# Exploring a minibinder's interface with archease

The target is a Pontibacter protein of the archease family (MTH1598/TM1083), or possibly one domain of it.

Target sequence: MNKLTYLPQAANKCLKVEADTPEELFLGTLQGMANLLKEGSCGGDIPSQLIHKISICSADFTSLLMDFLCQTLNLSQSYSAVFCKLSIDQLETTSIDGCLYGHYVEEFIHEIKSIESPEGTVQQPETGTWETALVFGI

Starting minibinder: PPVKKVKVEDKDGNTLTVTYDENGLSVKAVTKSGKFKKMFVKRSDVDDDVAATNKRKIKEMKLEGINKDLAERAAKEFAELLQ

Computed backbone of the complex, before any changes:
């Protein structure tokens, strides 16, 4: 008789995003987080059901991205929604103004309990490519 | 509900920020080297002793550059703010 015992997996989910522009980096991390909340939620042409204006200032670019993701997560939890679309009115090193576009979901598949940027955000000097690795605690 | 917030910084420039608001309790760590971590406890999961919940979550903070002394200062100052 075989007995199979699963040891607890690490709860963390790692997301790496590479983008040609800082705007694409924000969108990529947004969509990566939305997919963790509800798999496939950014696929297809789902009509937006809610719009939230955002205006965020932070100390540096890594903090700006992380504050953006944290505020978006708060909105998702408050409205039971995922945000897959972002219109950017202005994006600077320490500020972003724009709108989040989302749709309601009946339930999330994960509760995100922490967001970590262990290495920050890097722009590759030779290519100009933006990179970040994020760790989501589930 | 009114926002309760404390921020502590060590001599190296590492910071911990504790925020208690309508969304719940959060603990944010930022290191001088640019590492960032934020942990959340939704409001329904915060027990009646908010200071005890915070002390427990701060002990769970694992981020290179955040030491025990900084964590203890953040927990102490937040508990004092609530009184």
């Amino acid at each position: 008789m075989n007995k199979l015992t699963y040891l607890p997996q690490a709860a963390n989910k790692c997301l790496k995003v590479e983008a040609d522009t800082p705007e694409e980096l924000f969108l990529g991390t947004l969509q990566g987080m939305a997919n963790l909340l509800k798999e496939g939620s950014c696929g297809g042409d789902i009509p937006s059901q809610l719009i939230h204006k955002i205006s965020i200032c932070s100390a540096d670019f890594t903090s700006l991205l992380m504050d953006f993701l944290c505020q978006t997560l708060n909105l998702s939890q408050s409205y039971s929604a995922v945000f897959c679309k972002l219109s950017i009115d202005q994006l600077e090193t320490t500020s972003i103004d724009g709108c989040l576009y989302g749709h309601y979901v009946e339930e999330f598949i994960h509760e995100i309990k922490s967001i970590e940027s262990p290495e920050g955000t890097v722009q590759q000097p030779e290519t100009g490519t933006w990179e970040t690795a994020l760790v989501f605690g589930i | 509900p009114p926002v309760k917030k404390v921020k502590v910084e060590d001599k190296d420039g590492n910071t911990l920020t504790v925020t208690y608001d309508e969304n719940g309790l959060s603990v944010k760590a930022v290191t001088k080297s640019g590492k960032f971590k934020k942990m959340f406890v939704k409001r329904s999961d915060v027990d009646d002793d908010v200071a005890a919940t915070n002390k427990r979550k701060i002990k769970e903070m694992k981020l290179e550059g955040i030491n025990k002394d900084l964590a203890e200062r953040a927990a102490k100052e937040f508990a004092e703010l609530l009184q």

All structures and effects here are computed rather than measured, with each outcome resting on a model's assessment of the predicted interface.

## Round 1: K38P

Q: Lys38, on binder strand 4, touches target Cys70 and forms a backbone hydrogen bond with target Ile115. Does the K38P variant bind more tightly than the starting design, our first reference?

A: No, it is predicted to bind far less tightly, and the model cannot place it reliably. Proline lacks a backbone NH and fits strands poorly, so it probably disrupts pairing with the target.

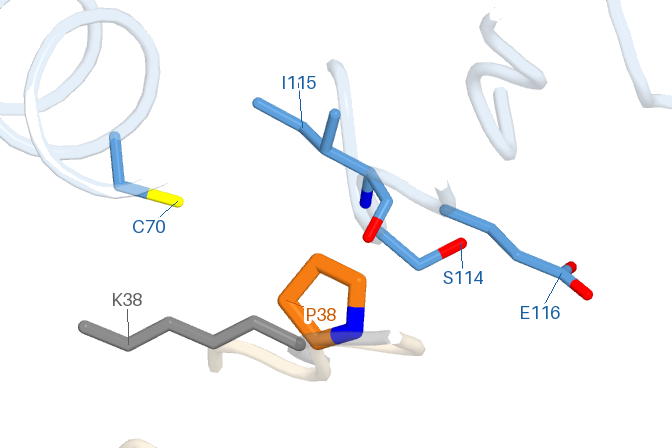
K38P laid onto the earlier design's pose, with the old side chain gray, the new one orange, and target Cys70, Ser114, Ile115 and Glu116 blue. Only one of the repeated predictions is pictured each time, with dashes for its possible hydrogen bonds; the discussion ignores those that don't recur across predictions.

## Round 2: K35R

Q: Binder Lys35, also on strand 4, only grazes target Ser117 and Pro118. Should K35R go into the design?

A: Yes, it is predicted to boost binding and becomes the reference. Arg35 rests against target Pro118 and hydrogen-bonds to its backbone. Arginine's longer reach and additional donors probably make this possible.

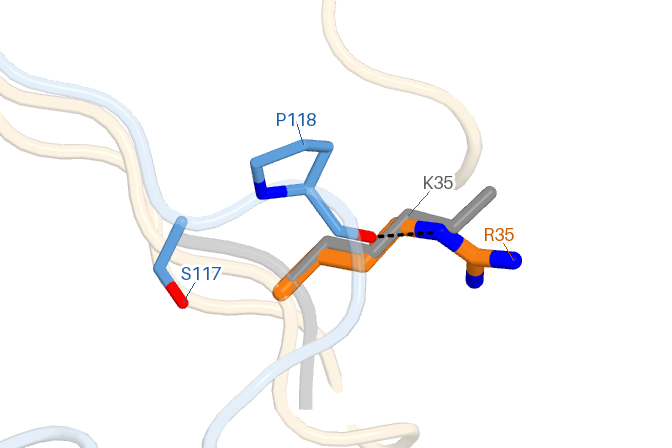
K35R beside target Ser117 and Pro118.

## Round 3: F40R

Q: On binder strand 4, Phe40 nestles between the target's helix (Cys70, Leu73) and strand (Lys113, Ser114, Ile115), sharing a backbone hydrogen bond with Lys113. Which binds more tightly, the F40R variant or the reference?

A: The reference, by a wide predicted margin. No dependable binding arrangement emerges, likely because a charged group suits this largely nonpolar patch poorly.

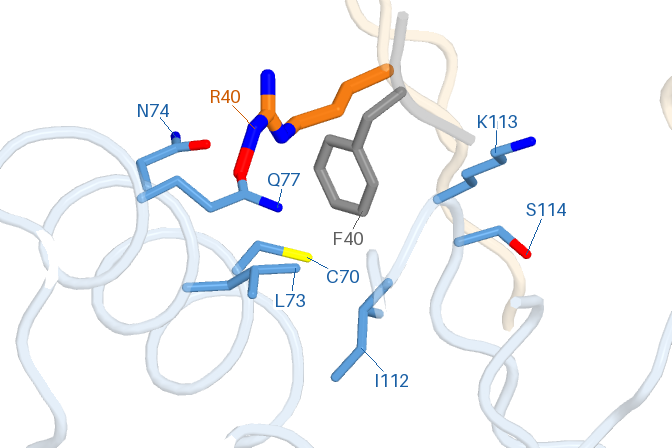
F40R with target residues including Cys70, Leu73 and Lys113.

## Round 4: R35M

Q: Binder Arg35 contacts target Pro118 and bonds to its backbone. What happens to binding with R35M?

A: Predicted binding drops sharply, and the binder's placement becomes uncertain. Methionine has neither the charge nor the side-chain hydrogen-bond donors of lysine and arginine, suggesting that length alone is insufficient.

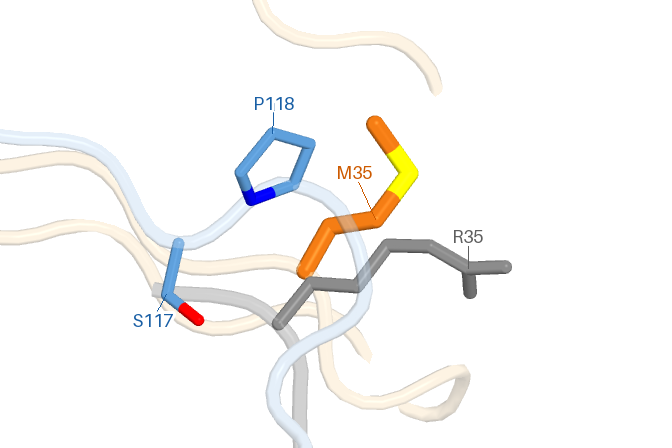
R35M near target Ser117 and Pro118.

## Round 5: M39Y

Q: Met39, on binder strand 4, lies against target Ser114. Does the M39Y variant bind more tightly than the reference?

A: No, far less tightly in the prediction, with no convincing docked position. A bulky, rigid ring may not fit where flexible methionine does.

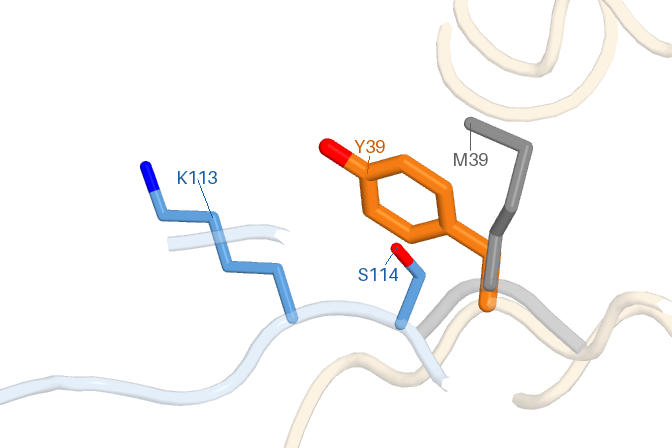
M39Y beside target Lys113 and Ser114.

## Round 6: K38Q

Q: Binder Lys38 still touches target Cys70 and pairs with the backbone of target Ile115. Is K38Q worth adopting?

A: Yes, modelled binding improves, and K38Q joins K35R in the reference. Gln38 keeps both interactions, while binder Phe40 loses its packing against target Lys113. These contacts do not explain the gain, though glutamine, unlike proline, preserves a normal strand backbone.

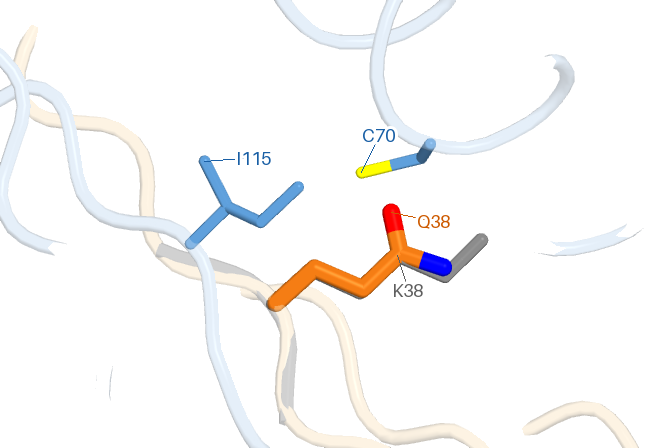
K38Q with target Cys70 and Ile115.

## Round 7: F36Y

Q: Phe36, on binder strand 4, leans on Ser63 and Met66 of the target helix and forms a backbone hydrogen bond with target Ser117. Which binds more tightly, the F36Y variant or the reference?

A: Neither; they look equivalent in the prediction, so Phe36 stays. Tyrosine makes the same contacts, suggesting that the ring does the work and the hydroxyl is simply tolerated.

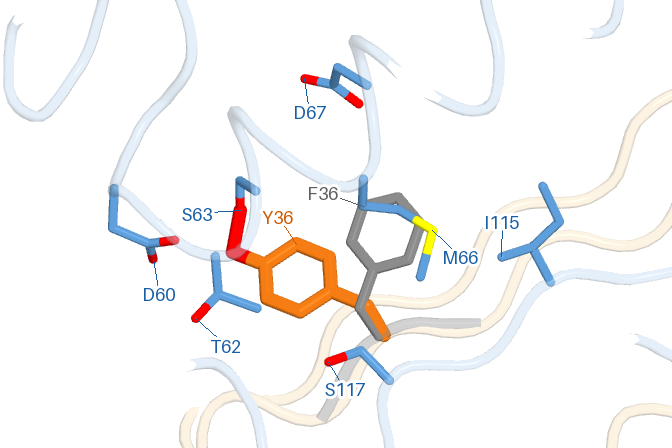
F36Y with target residues including Ser63, Met66 and Ser117.

## Round 8: M39L

Q: Binder Met39 rests on target Ser114. How does binding respond to M39L?

A: Predicted binding decreases. Leu39 only brushes target Lys113 and Ser114, and binder Lys42 loses a contact with target Glu111. Leucine is also hydrophobic, but its shorter, branched shape probably cannot match methionine's reach.

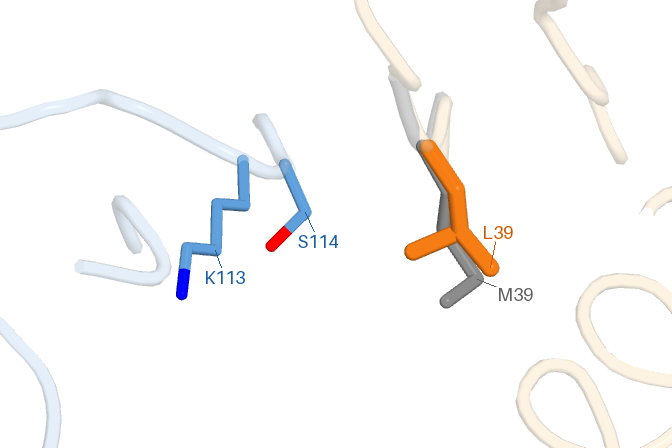
M39L near target Lys113 and Ser114.

## Round 9: F40M

Q: Binder Phe40 touches target Cys70, Leu73, Ser114 and Ile115, with a backbone bond to Lys113. Does the F40M variant bind more tightly than the reference?

A: No, it is predicted to bind less tightly. Met40 keeps the interactions with the target strand but loses Cys70 and Leu73, and binder Lys42 parts from target Glu111. A broad ring seems better at bridging strand and helix.

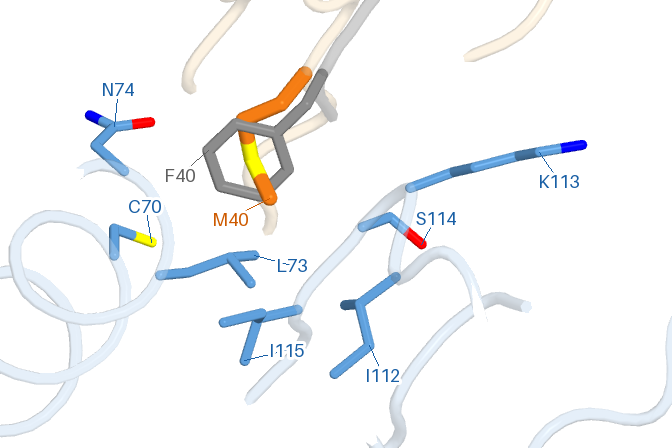
F40M with target residues including Cys70, Leu73, Ser114 and Ile115.

## Round 10: N54A

Q: Asn54, in binder helix 1, makes no lasting contact with the target. Should N54A go into the design?

A: Yes, it is expected to strengthen binding and is carried into the reference. Ala54 has no consistent target contact either, so contacts offer no explanation. Alanine favors helices more than asparagine does and may steady the binder's fold.

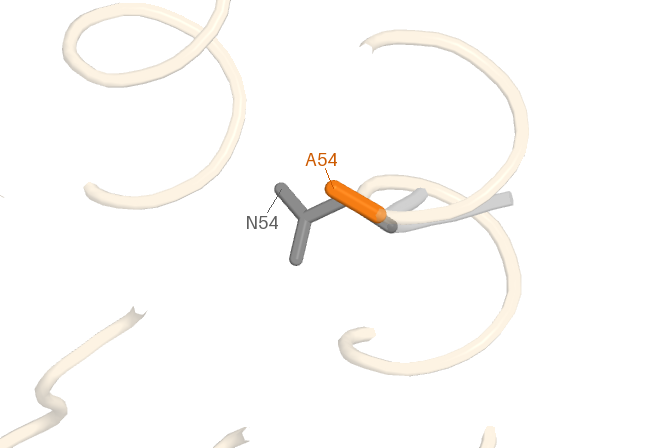
N54A, with no target residue close enough to be drawn.

## Round 11: M39A

Q: Binder Met39 still sits against target Ser114. Which binds more tightly, the M39A variant or the reference?

A: The reference is predicted to bind much more tightly. Ala39 scarcely reaches target Lys113 and Ser114, although binder Arg35 picks up packing against target Pro118. Alongside tyrosine and leucine, this suggests that the position needs a long, slender side chain.

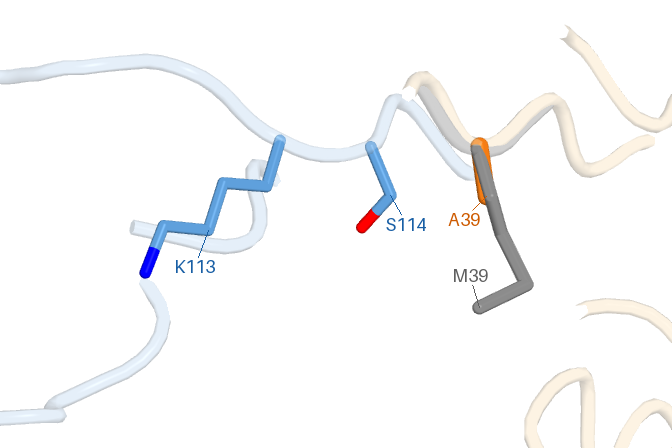
M39A beside target Lys113 and Ser114.

## Round 12: F40W

Q: Binder Phe40 spans target Cys70, Leu73 and Lys113 through Ile115. What happens to binding with F40W?

A: Computed binding decreases. Trp40 touches the same residues and retains the backbone bond to target Lys113, so the contacts reveal no cause. The larger ring may fit less comfortably.

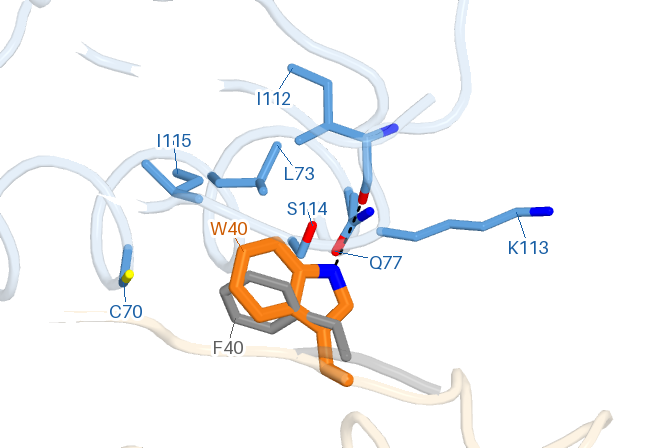
F40W with target residues including Cys70, Leu73 and Ile115.

## Round 13: F36L

Q: Binder Phe36 contacts target Ser63 and Met66 and pairs with the backbone of Ser117. Does the F36L variant bind more tightly than the reference?

A: No, less tightly, according to the model. Leu36 keeps those interactions, but binder Lys37 loses its salt bridge to target Glu116. Since tyrosine is tolerated, an aromatic ring may help position this stretch of strand.

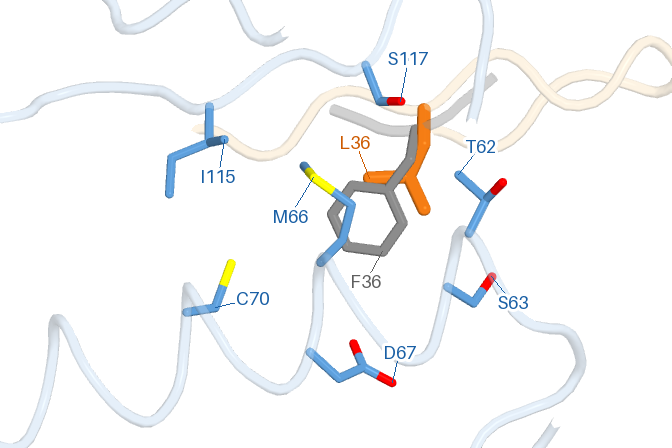
F36L with target residues including Ser63, Met66 and Ser117.

## Round 14: F40R

Q: Binder Phe40 still bridges target Cys70, Leu73 and the neighboring strand. Should F40R go in, now that the reference includes K38Q and N54A?

A: No, it again severely undermines predicted binding. Arg40 keeps target Leu73 and the backbone bond to Lys113, and adds hydrogen bonds to target Asn74 and Gln77. These apparently cannot repay the lost packing against Cys70 and the target strand.

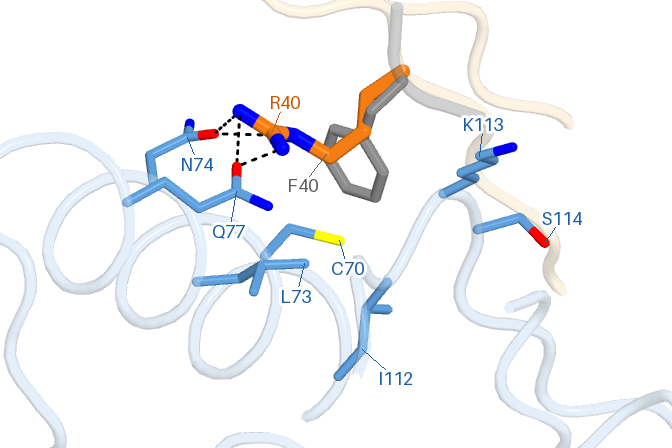
F40R with target residues including Leu73, Asn74 and Gln77.

## Round 15: K37A

Q: Lys37, on binder strand 4, lies against target Glu116 and forms a salt bridge with it. Which binds more tightly, the K37A variant or the reference?

A: The reference, and the predicted gap is large. Ala37 still touches Glu116, but the salt bridge disappears, as does binder Met39's contact with target Ser114. The charge pair likely helps hold the strands together.

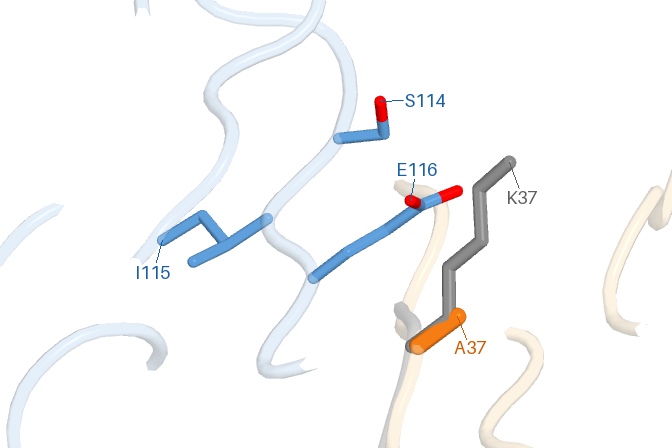
K37A near target Ser114, Ile115 and Glu116.

## Round 16: K28T

Q: Lys28, on binder strand 3, forms a salt bridge with Asp67 in the target helix. What does K28T do to binding?

A: Predicted binding falls steeply. Thr28 makes no persistent target contact, binder Met39 loses target Ser114, and binder Phe40 loses target Cys70 and Ile115. Short, neutral threonine cannot supply a salt bridge that may brace the wider interface.

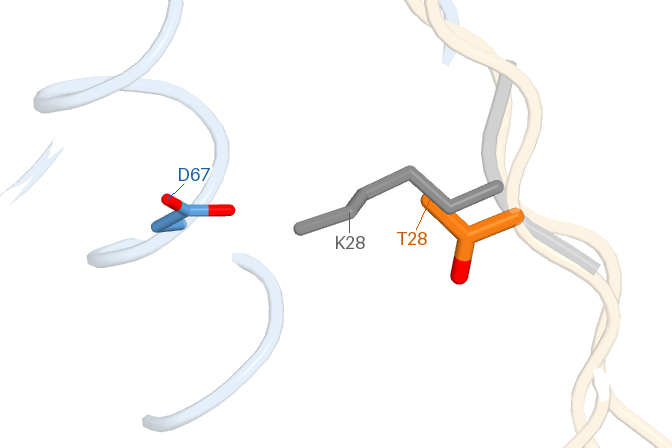
K28T with target Asp67.

## The resulting design

The best design carries K35R+K38Q+N54A. Its interface is confidently modelled, and its predicted binding is far better than that of the start.

Final sequence: PPVKKVKVEDKDGNTLTVTYDENGLSVKAVTKSGRFKQMFVKRSDVDDDVAATAKRKIKEMKLEGINKDLAERAAKEFAELLQ

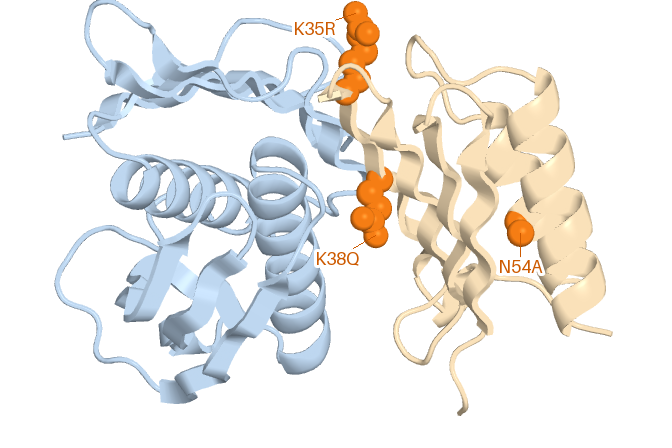
The final complex, with the target pale blue, the binder pale orange, and the K35R+K38Q+N54A side chains as orange spheres.

## What this target wants

The predictions favor a binder strand whose positions 36, 38 and 40 pair with the backbones of target Ser117, Ile115 and Lys113. Their side chains meet the target helix: phenylalanine or tyrosine suits 36, glutamine does best at 38, and phenylalanine beats every replacement tried at 40.

Around that core, they favor binder Arg35 bonding to target Pro118, slender Met39 against target Ser114, and positive charges at 28 and 37 opposite target Asp67 and Glu116. Alanine at binder position 54 appears to help indirectly.

In the binder, the predictions argue against proline at 38, methionine at 35, leucine at 36, shorter or bulkier residues at 39, arginine, methionine or tryptophan at 40, and removing either salt bridge.